The binder covers a surface made of an N-terminal helix, a short strand and neighbouring loops, where aromatic rings and prolines lie among scattered charges. This surface belongs to a DUF3168 domain-containing protein from Pullulanibacillus, and the binder is a helical miniprotein of 77 residues. All structures and binding changes here are computed predictions, not experimental observations.

Target sequence: MSAIVDAFNLVSSEDNPLGFNPDYVFNYFIPDKMPDGTPKEQVSVLVLLTDIQNIPGDYSSNVSHSVEGKVQIQIWYEFTDTSDYETLLRKYMEANGFYMYNSYTDKDPDIEKLYLTAKFNKNTFD

Starting binder: SSSARLAQIYRIKKALQDIARSVPDENKERFLEKAKLSLREMIEQILANSGGESPEEEEEFEEIFREVIADIERALQ

Predicted structure:
């Protein structure tokens, strides 16, 4: 099971401790409108997951990159939302075999929201 | 560029197929609807950014959309 699959299932779970609405969780691309018709700018908590690729497009011959799966999770939320999404997300994902190795929060340049960017490795155990 | 974005569509299709095989039954309809919305937006951005787009290009991308969604639907089964 790849890291992006596991991460998506975790954050889309209706029982997740962060309270994300699964209708507002996306992979790779956020549409202009949610399934319920709500414009993305009006969604109070919006989540995006992407793969993080370490290889710049060149393949080293004879070297296998045995890379742990890497996932980026971004959460947009209101300035007035005082939730500590970094800590909540880190604890939830680390309880499920991920490790947060980088995170930052910034103001979105185009909409009046904050966004957390969090980057995880997954340790795979058979 | 539109060539790079087309390659991105097929890479994203593969990832969505992998996710689809693991989606619980109760979430399959929701997953498919979200995939359609995201893919539609990607295609609209490609077409909007391709200066001088034509009806033939629009038709080609509609076929791509249908093919990608059909593949995701099969993976959900």
């Amino acid at each position: 099971m790849s890291a992006i699959v596991d991460a998506f299932n975790l954050v889309s779970s209706e029982d997740n401790p962060l309270g994300f609405n699964p209708d507002y969780v996306f992979n790779y691309f956020i549409p202009d409108k949610m399934p319920d018709g709500t414009p993305k700018e009006q969604v109070s908590v919006l989540v995006l997951l992407t793969d993080i690729q370490n290889i710049p497009g060149d393949y080293s011959s004879n070297v296998s990159h045995s890379v742990e799966g890497k996932v980026q999770i971004q959460i947009w939320y209101e300035f007035t939302d005082t939730s500590d999404y970094e800590t909540l997300l880190r604890k939830y994902m680390e309880a499920n075999g991920f490790y947060m190795y980088n995170s930052y929060t910034d103001k979105d340049p185009d909409i009046e929201k904050l966004y957390l960017t969090a980057k995880f490795n997954k340790n795979t155990f058979d | 560029s539109s060539s790079a974005r087309l390659a991105q569509i097929y890479r994203i299709k593969k990832a969505l197929q992998d996710i689809a095989r693991s989606v619980p039954d109760e979430n399959k309809e929701r997953f498919l609807e979200k995939a359609k919305l995201s893919l539609r937006e990607m295609i609209e951005q490609i077409l909007a950014n391709s200066g001088g787009e034509s009806p033939e290009e629009e038709e080609e991308f509609e076929e791509i959309f249908r093919e990608v969604i059909a593949d995701i639907e099969r993976a959900l089964q």

The binder's first helix lies against target Val5, Phe8 and Tyr28, and its second runs along the stretch from target Pro22 to Pro35. Each mutant is built on and compared with the incumbent, the best design so far.

Per the model, S22F/K34Y/L37S probably impairs recognition of the target. In the incumbent, binder Lys34 hydrogen-bonds to the backbone of target Pro22 and Val25, Leu37 rests on target Pro31 and Pro35, and Ser22 only grazes the target's helix. The mutant has no reliable pose, and the three substitutions cannot be judged separately.

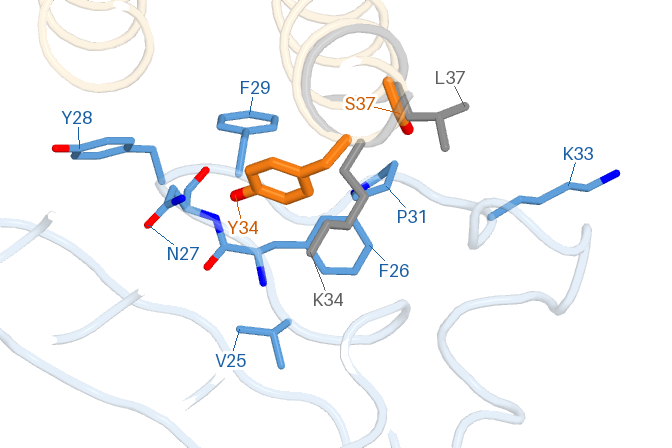
K34Y and L37S, overlaid on the incumbent's pose near target Val25, Phe26 and Pro31, with old side chains in gray, new ones in orange and target residues in blue. These views use one predicted model apiece and draw its polar contacts as dashes; the text follows the consensus of the predictions, so the two can differ.

The K14Q form of the binder is predicted to grip the target about as tightly. Neither lysine nor glutamine at this first-helix position makes a lasting contact with the target. The starting design stays.

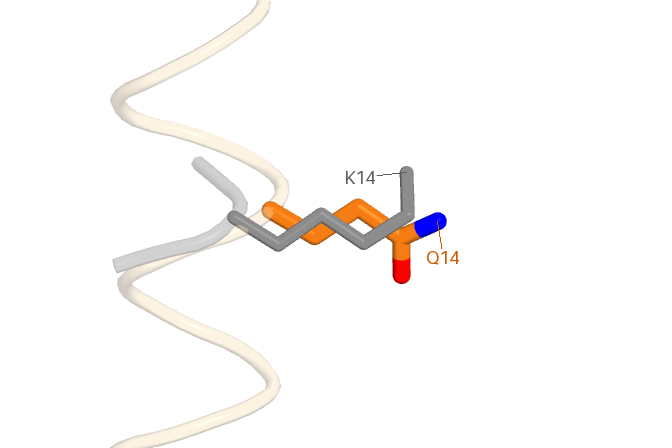
K14Q, with no target residue near enough to draw.

Next is R30H. Predicted call: reduces binding. Binder Arg30, on the second helix, forms salt bridges with target Glu14 and Asp23 and leans on Pro22. Histidine is shorter and mostly uncharged, so it probably cannot bridge the two carboxylates, and the model finds no dependable placement.

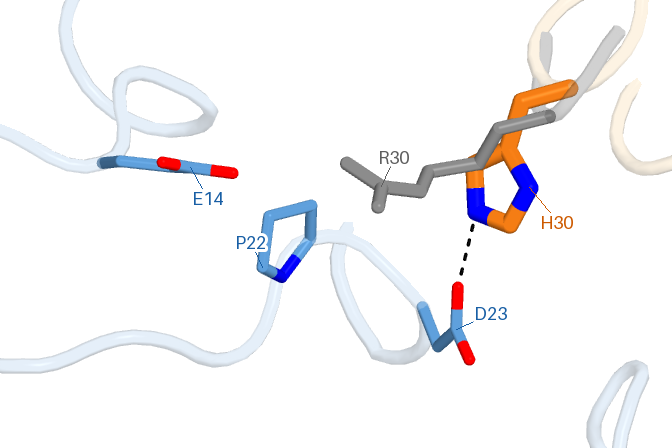
R30H beside target Glu14, Pro22 and Asp23.

Mutant K34E/E41H/Q45M is annotated as affinity-lowering in the prediction. Its pose is uncertain. Glutamate at binder position 34 cannot donate lysine's hydrogen bonds and would bring negative charge toward target Asp23. Binder Glu41 and Gln45, both against target Phe29, change too, so the cause may be shared.

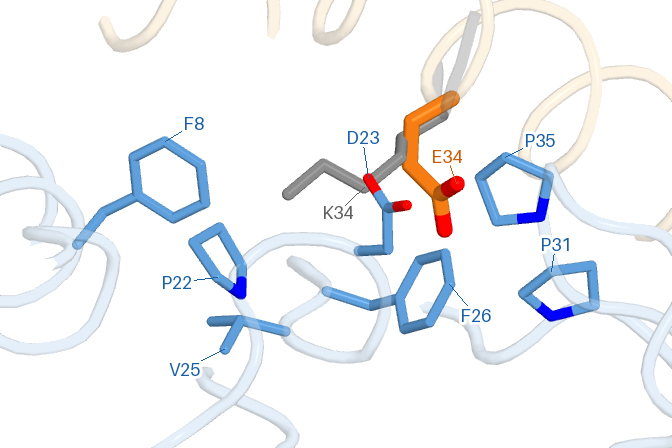
K34E, overlaid on the incumbent's pose near target Pro22, Asp23 and Val25.

In a word, the forecast for L37A is worse. Binder Leu37 covers target Pro31 and Pro35, and with alanine there the complex has no convincing arrangement. The two proline rings seem to need a nonpolar partner that reaches farther than a methyl group.

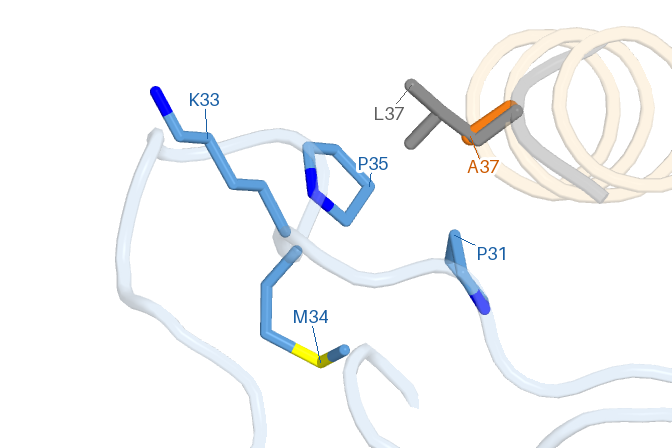
L37A near target Pro31 and Pro35.

Per the model, L16E/E41L/M42S probably weakens recognition. Binder Leu16 only brushes target Asn27, while Glu41 and Met42 lie against target Phe29. Leucine at 41 removes a like charge near target Asp32, but the other substitutions turn two hydrophobic side chains polar. No reliable pose emerges to tell these effects apart.

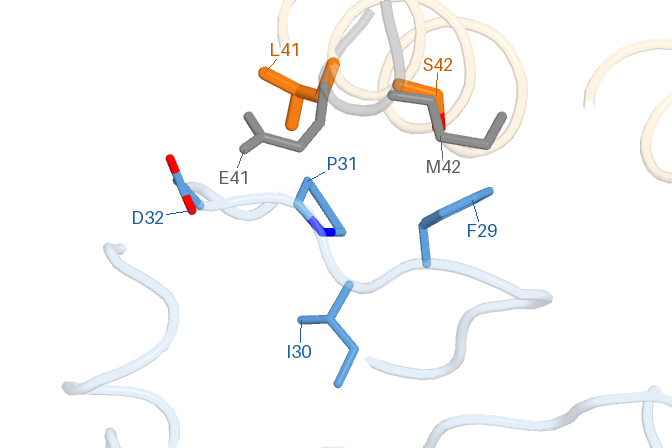
E41L and M42S near target Phe29, Pro31 and Asp32.

The K34I/E41Y/Q45V form is expected to hold the target less tightly. Isoleucine cannot make the hydrogen bonds that binder Lys34 offers the target backbone, and both other substitutions alter the contact with target Phe29. The placement is again doubtful, and the starting design remains the incumbent.

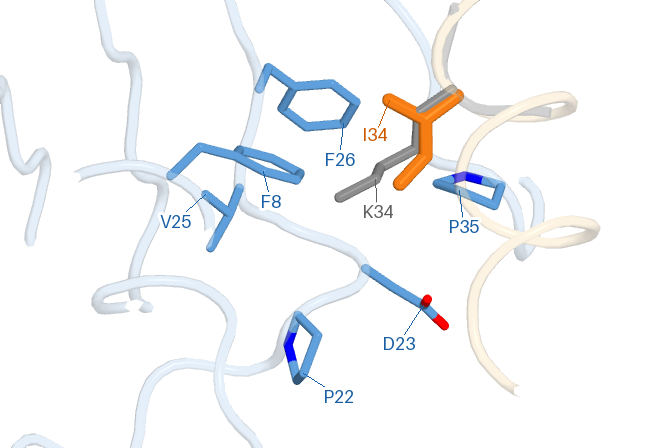
K34I near target Pro22, Val25 and Phe26.

Next is F31Y. Predicted call: greatly enhances binding. The ring at binder position 31, on the second helix, stays against target Phe8, and binder Leu16 gains contact with target Tyr28. The added hydroxyl may adjust how the helices sit, but it has no evident hydrogen-bond partner on the target, and the contacts do not explain so large a gain. F31Y becomes the incumbent.

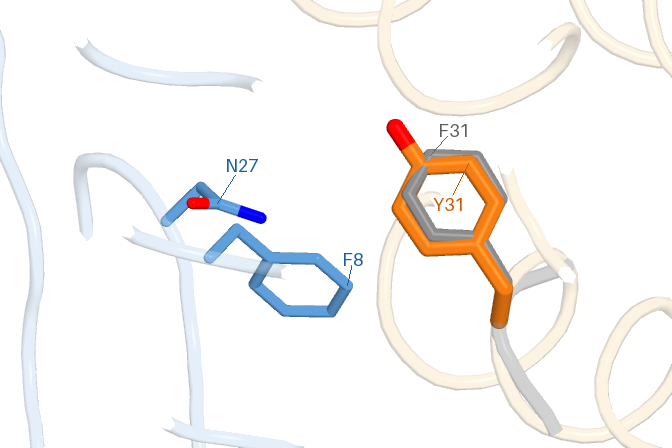
F31Y beside target Phe8 and Asn27.

Mutant Q45R is annotated as affinity-lowering by the model. Binder Gln45 rests on target Phe29, whereas arginine loses that contact and sits close to target Lys40. Lost packing and repulsion between positive charges are plausible causes, and the substitution is dropped.

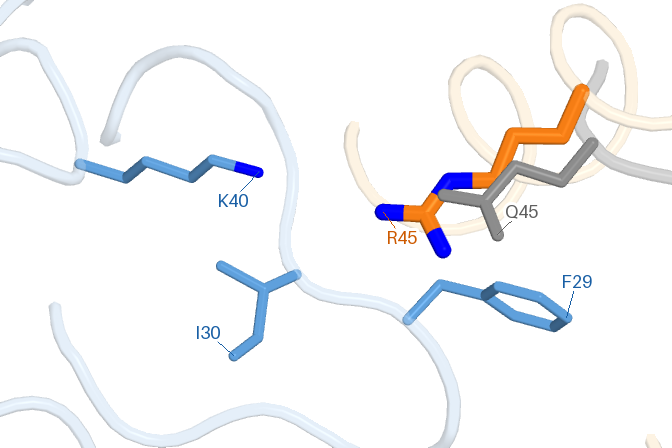
Q45R near target Phe29 and Lys40.

Summed up briefly, the prediction for E33K/S38L/E41W is much worse. Binder Glu33 touches target Pro35, Ser38 hydrogen-bonds to the backbone of target Phe29, and Glu41 lies over target Phe29 and Pro31. The mutant reverses a charge, removes the hydroxyl and adds bulk at two close contacts, and it has no trustworthy pose.

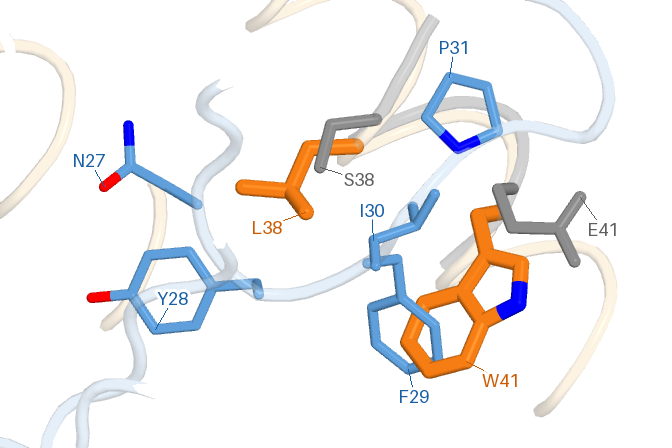
E41W and S38L, overlaid on the incumbent's pose near target Tyr28, Phe29 and Pro31.

Per the model, S38I severely impairs recognition. Replacing binder Ser38 is enough by itself to leave the pose unresolved. Like leucine before it, isoleucine cannot hydrogen-bond through its side chain to the backbone of target Phe29, and it probably crowds a spot suited to a small polar group.

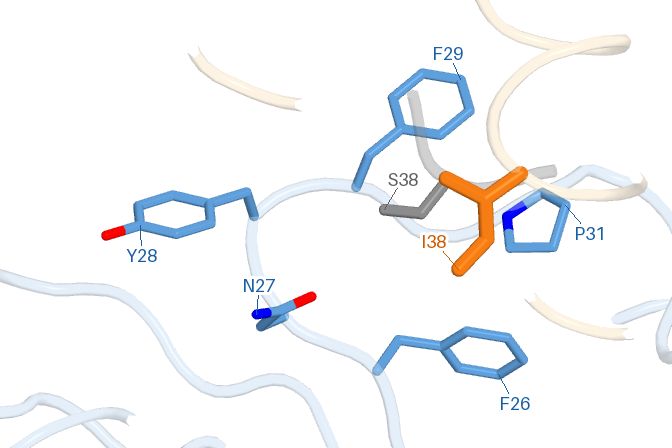
S38I near target Asn27, Tyr28 and Phe29.

The A15L/E33V/E41I form is predicted to grip far less tightly. Binder Ala15, on the first helix, sits against target Tyr28, and the two glutamates flank the target's proline-bearing loop. Making all three more hydrophobic yields no credible placement, with no way here to apportion the loss.

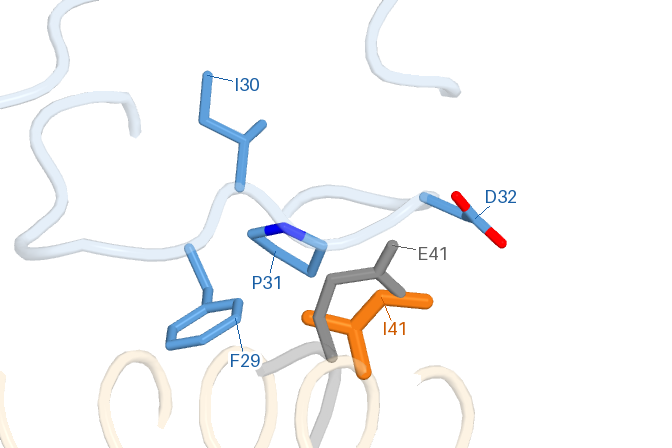
E41I near target Phe29, Pro31 and Asp32.

Next is A15L alone. Predicted call: sharply reduces binding. Leucine touches more of the target than alanine does, adding Ile4 and Asn27 to Tyr28, and binder Arg30 gains packing on target Asp23. However, binder Leu16 loses target Tyr28 and binder Glu41 loses target Phe29. The larger side chain seems to act as a wedge, which could also account for the preceding result.

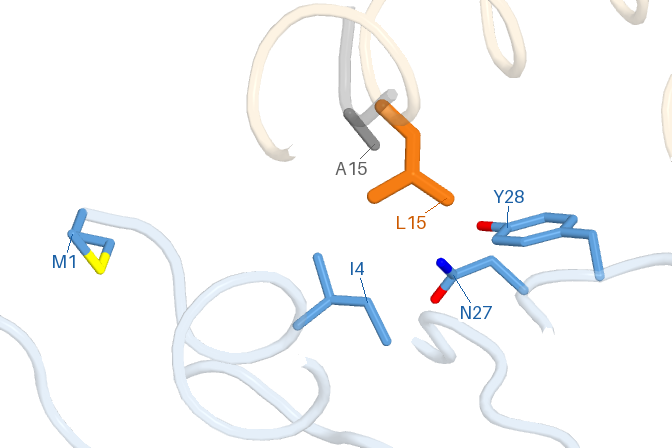
A15L among target Ile4, Asn27 and Tyr28.

Mutant D18V/I19V/M42L is annotated as affinity-enhancing in the prediction. Binder position 18 loses its charge and still only skims the target's helix. Val19 keeps target Phe8 and trades Val5 for Asn27, while Leu42 holds target Phe29 as methionine did. Binder Ile12 now reaches target Phe29, and the backbone of Ala15 hydrogen-bonds to target Asn27. Binder Ser22 swaps its hydrogen bond with target Asn9 for one made through its backbone.

A salt bridge from binder Arg11 to target Asp51 disappears, as does the contact of binder Leu16 with target Tyr28. The first helix appears to reseat itself, though no single substitution can take the credit. All three pass into the new incumbent.

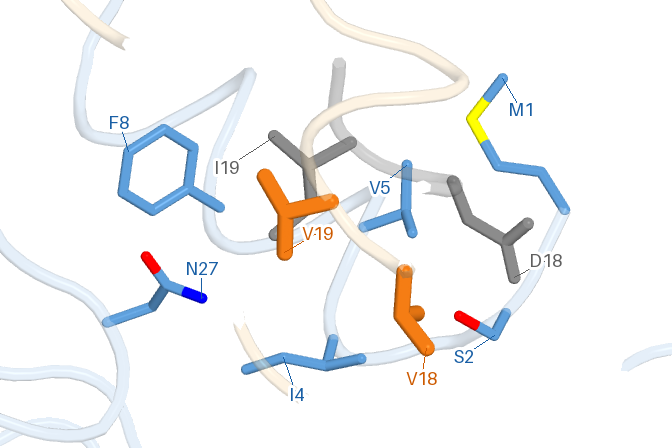
I19V and D18V near target Ile4, Val5, Phe8 and Asn27.

In a word, the forecast for Q45R on this incumbent is neutral. Binder Gln45 now hardly reaches target Phe29, so there is less to lose. Arginine meets that ring and forms a salt bridge with target Asp32, but is still near target Lys40. These effects may cancel, which would explain the difference from its earlier showing. Gln45 stays.

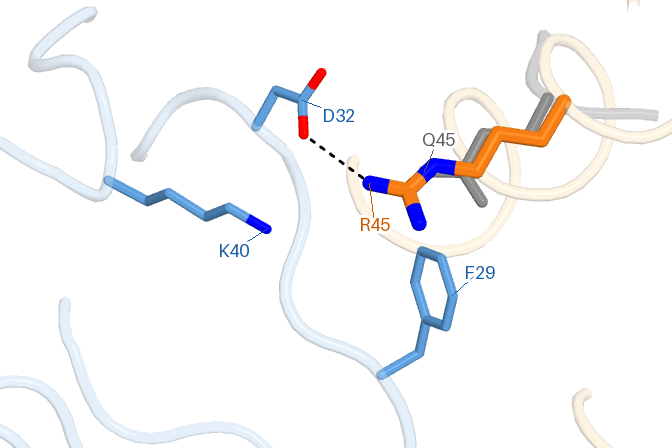
Q45R among target Phe29, Asp32 and Lys40.

Per the model, A15G strongly impairs recognition. Glycine keeps only a faint contact with target Tyr28 and loses the backbone hydrogen bond to target Asn27. Binder Ile12 leaves target Phe29, and Val19 shifts from target Asn27 to Ile4. Glycine also tends to loosen helices. Taken with A15L, this suggests a site sized for a methyl group, so Ala15 stays.

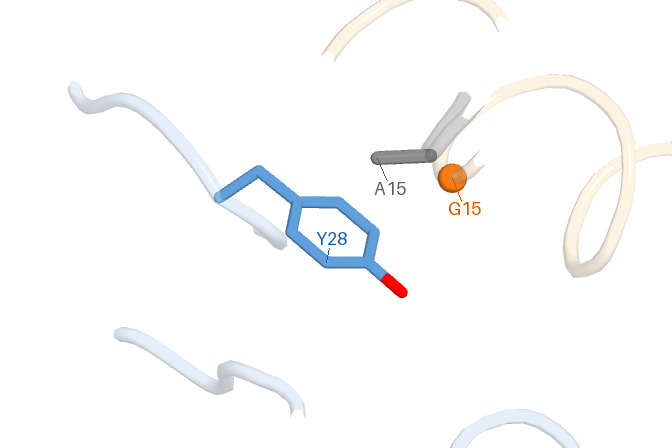
A15G beside target Tyr28.

The Q8R/K14Q/S22G form is predicted to grip the target more tightly. Binder positions 8 and 14 make no persistent target contact before or after, and Gly22 keeps the backbone hydrogen bond to target Asn9. K14Q alone was neutral earlier, and the contacts leave this gain unexplained. The mutant becomes the incumbent.

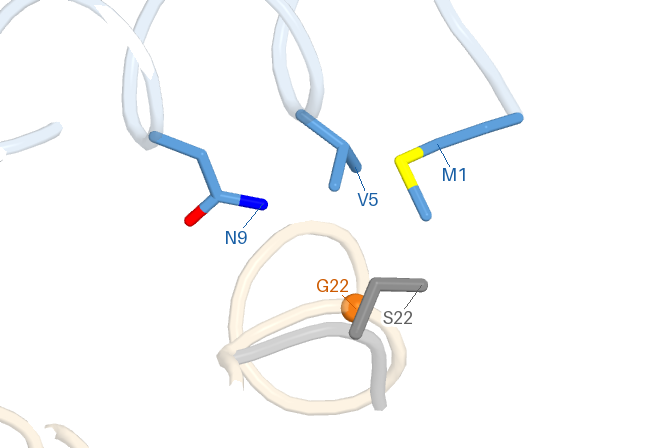
S22G near target Met1, Val5 and Asn9.

That incumbent is the best design overall, carrying Q8R/K14Q/D18V/I19V/S22G/F31Y/M42L. Its predicted binding is far better than that of the start, and its interface is modelled with confidence.

Final binder: SSSARLARIYRIKQALQVVARGVPDENKERYLEKAKLSLRELIEQILANSGGESPEEEEEFEEIFREVIADIERALQ

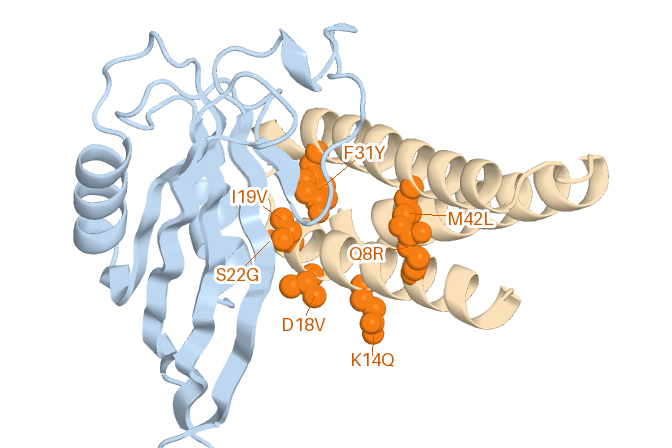
The final complex, with the target in pale blue, the binder in pale orange and side chains that differ from the start as orange spheres.

Against this target, the predictions favor a second helix that combines polar anchors with fitted nonpolar contacts. Binder position 30 wants arginine for target Glu14 and Asp23, and position 31 does better with tyrosine than phenylalanine against target Phe8. Position 37 wants leucine's reach over the target's two prolines, and position 38 a small hydrogen-bonding side chain for the backbone of target Phe29. Lys34, which bonds to the target backbone, and Glu41, despite nearby target Asp32, look worth keeping, though both were only replaced in combinations.

On the first helix, the predictions favor alanine at binder position 15 against target Tyr28. Ile12, Val19 and the second helix's Leu42 supply hydrophobic cover for the target's aromatic rings, and the backbone at binder position 22 meets target Asn9. They disfavor enlarging or removing the Ala15 side chain, putting hydrophobic bulk at 38, and shortening Arg30 or Leu37. Arginine at binder position 45, near target Lys40, brings no predicted benefit.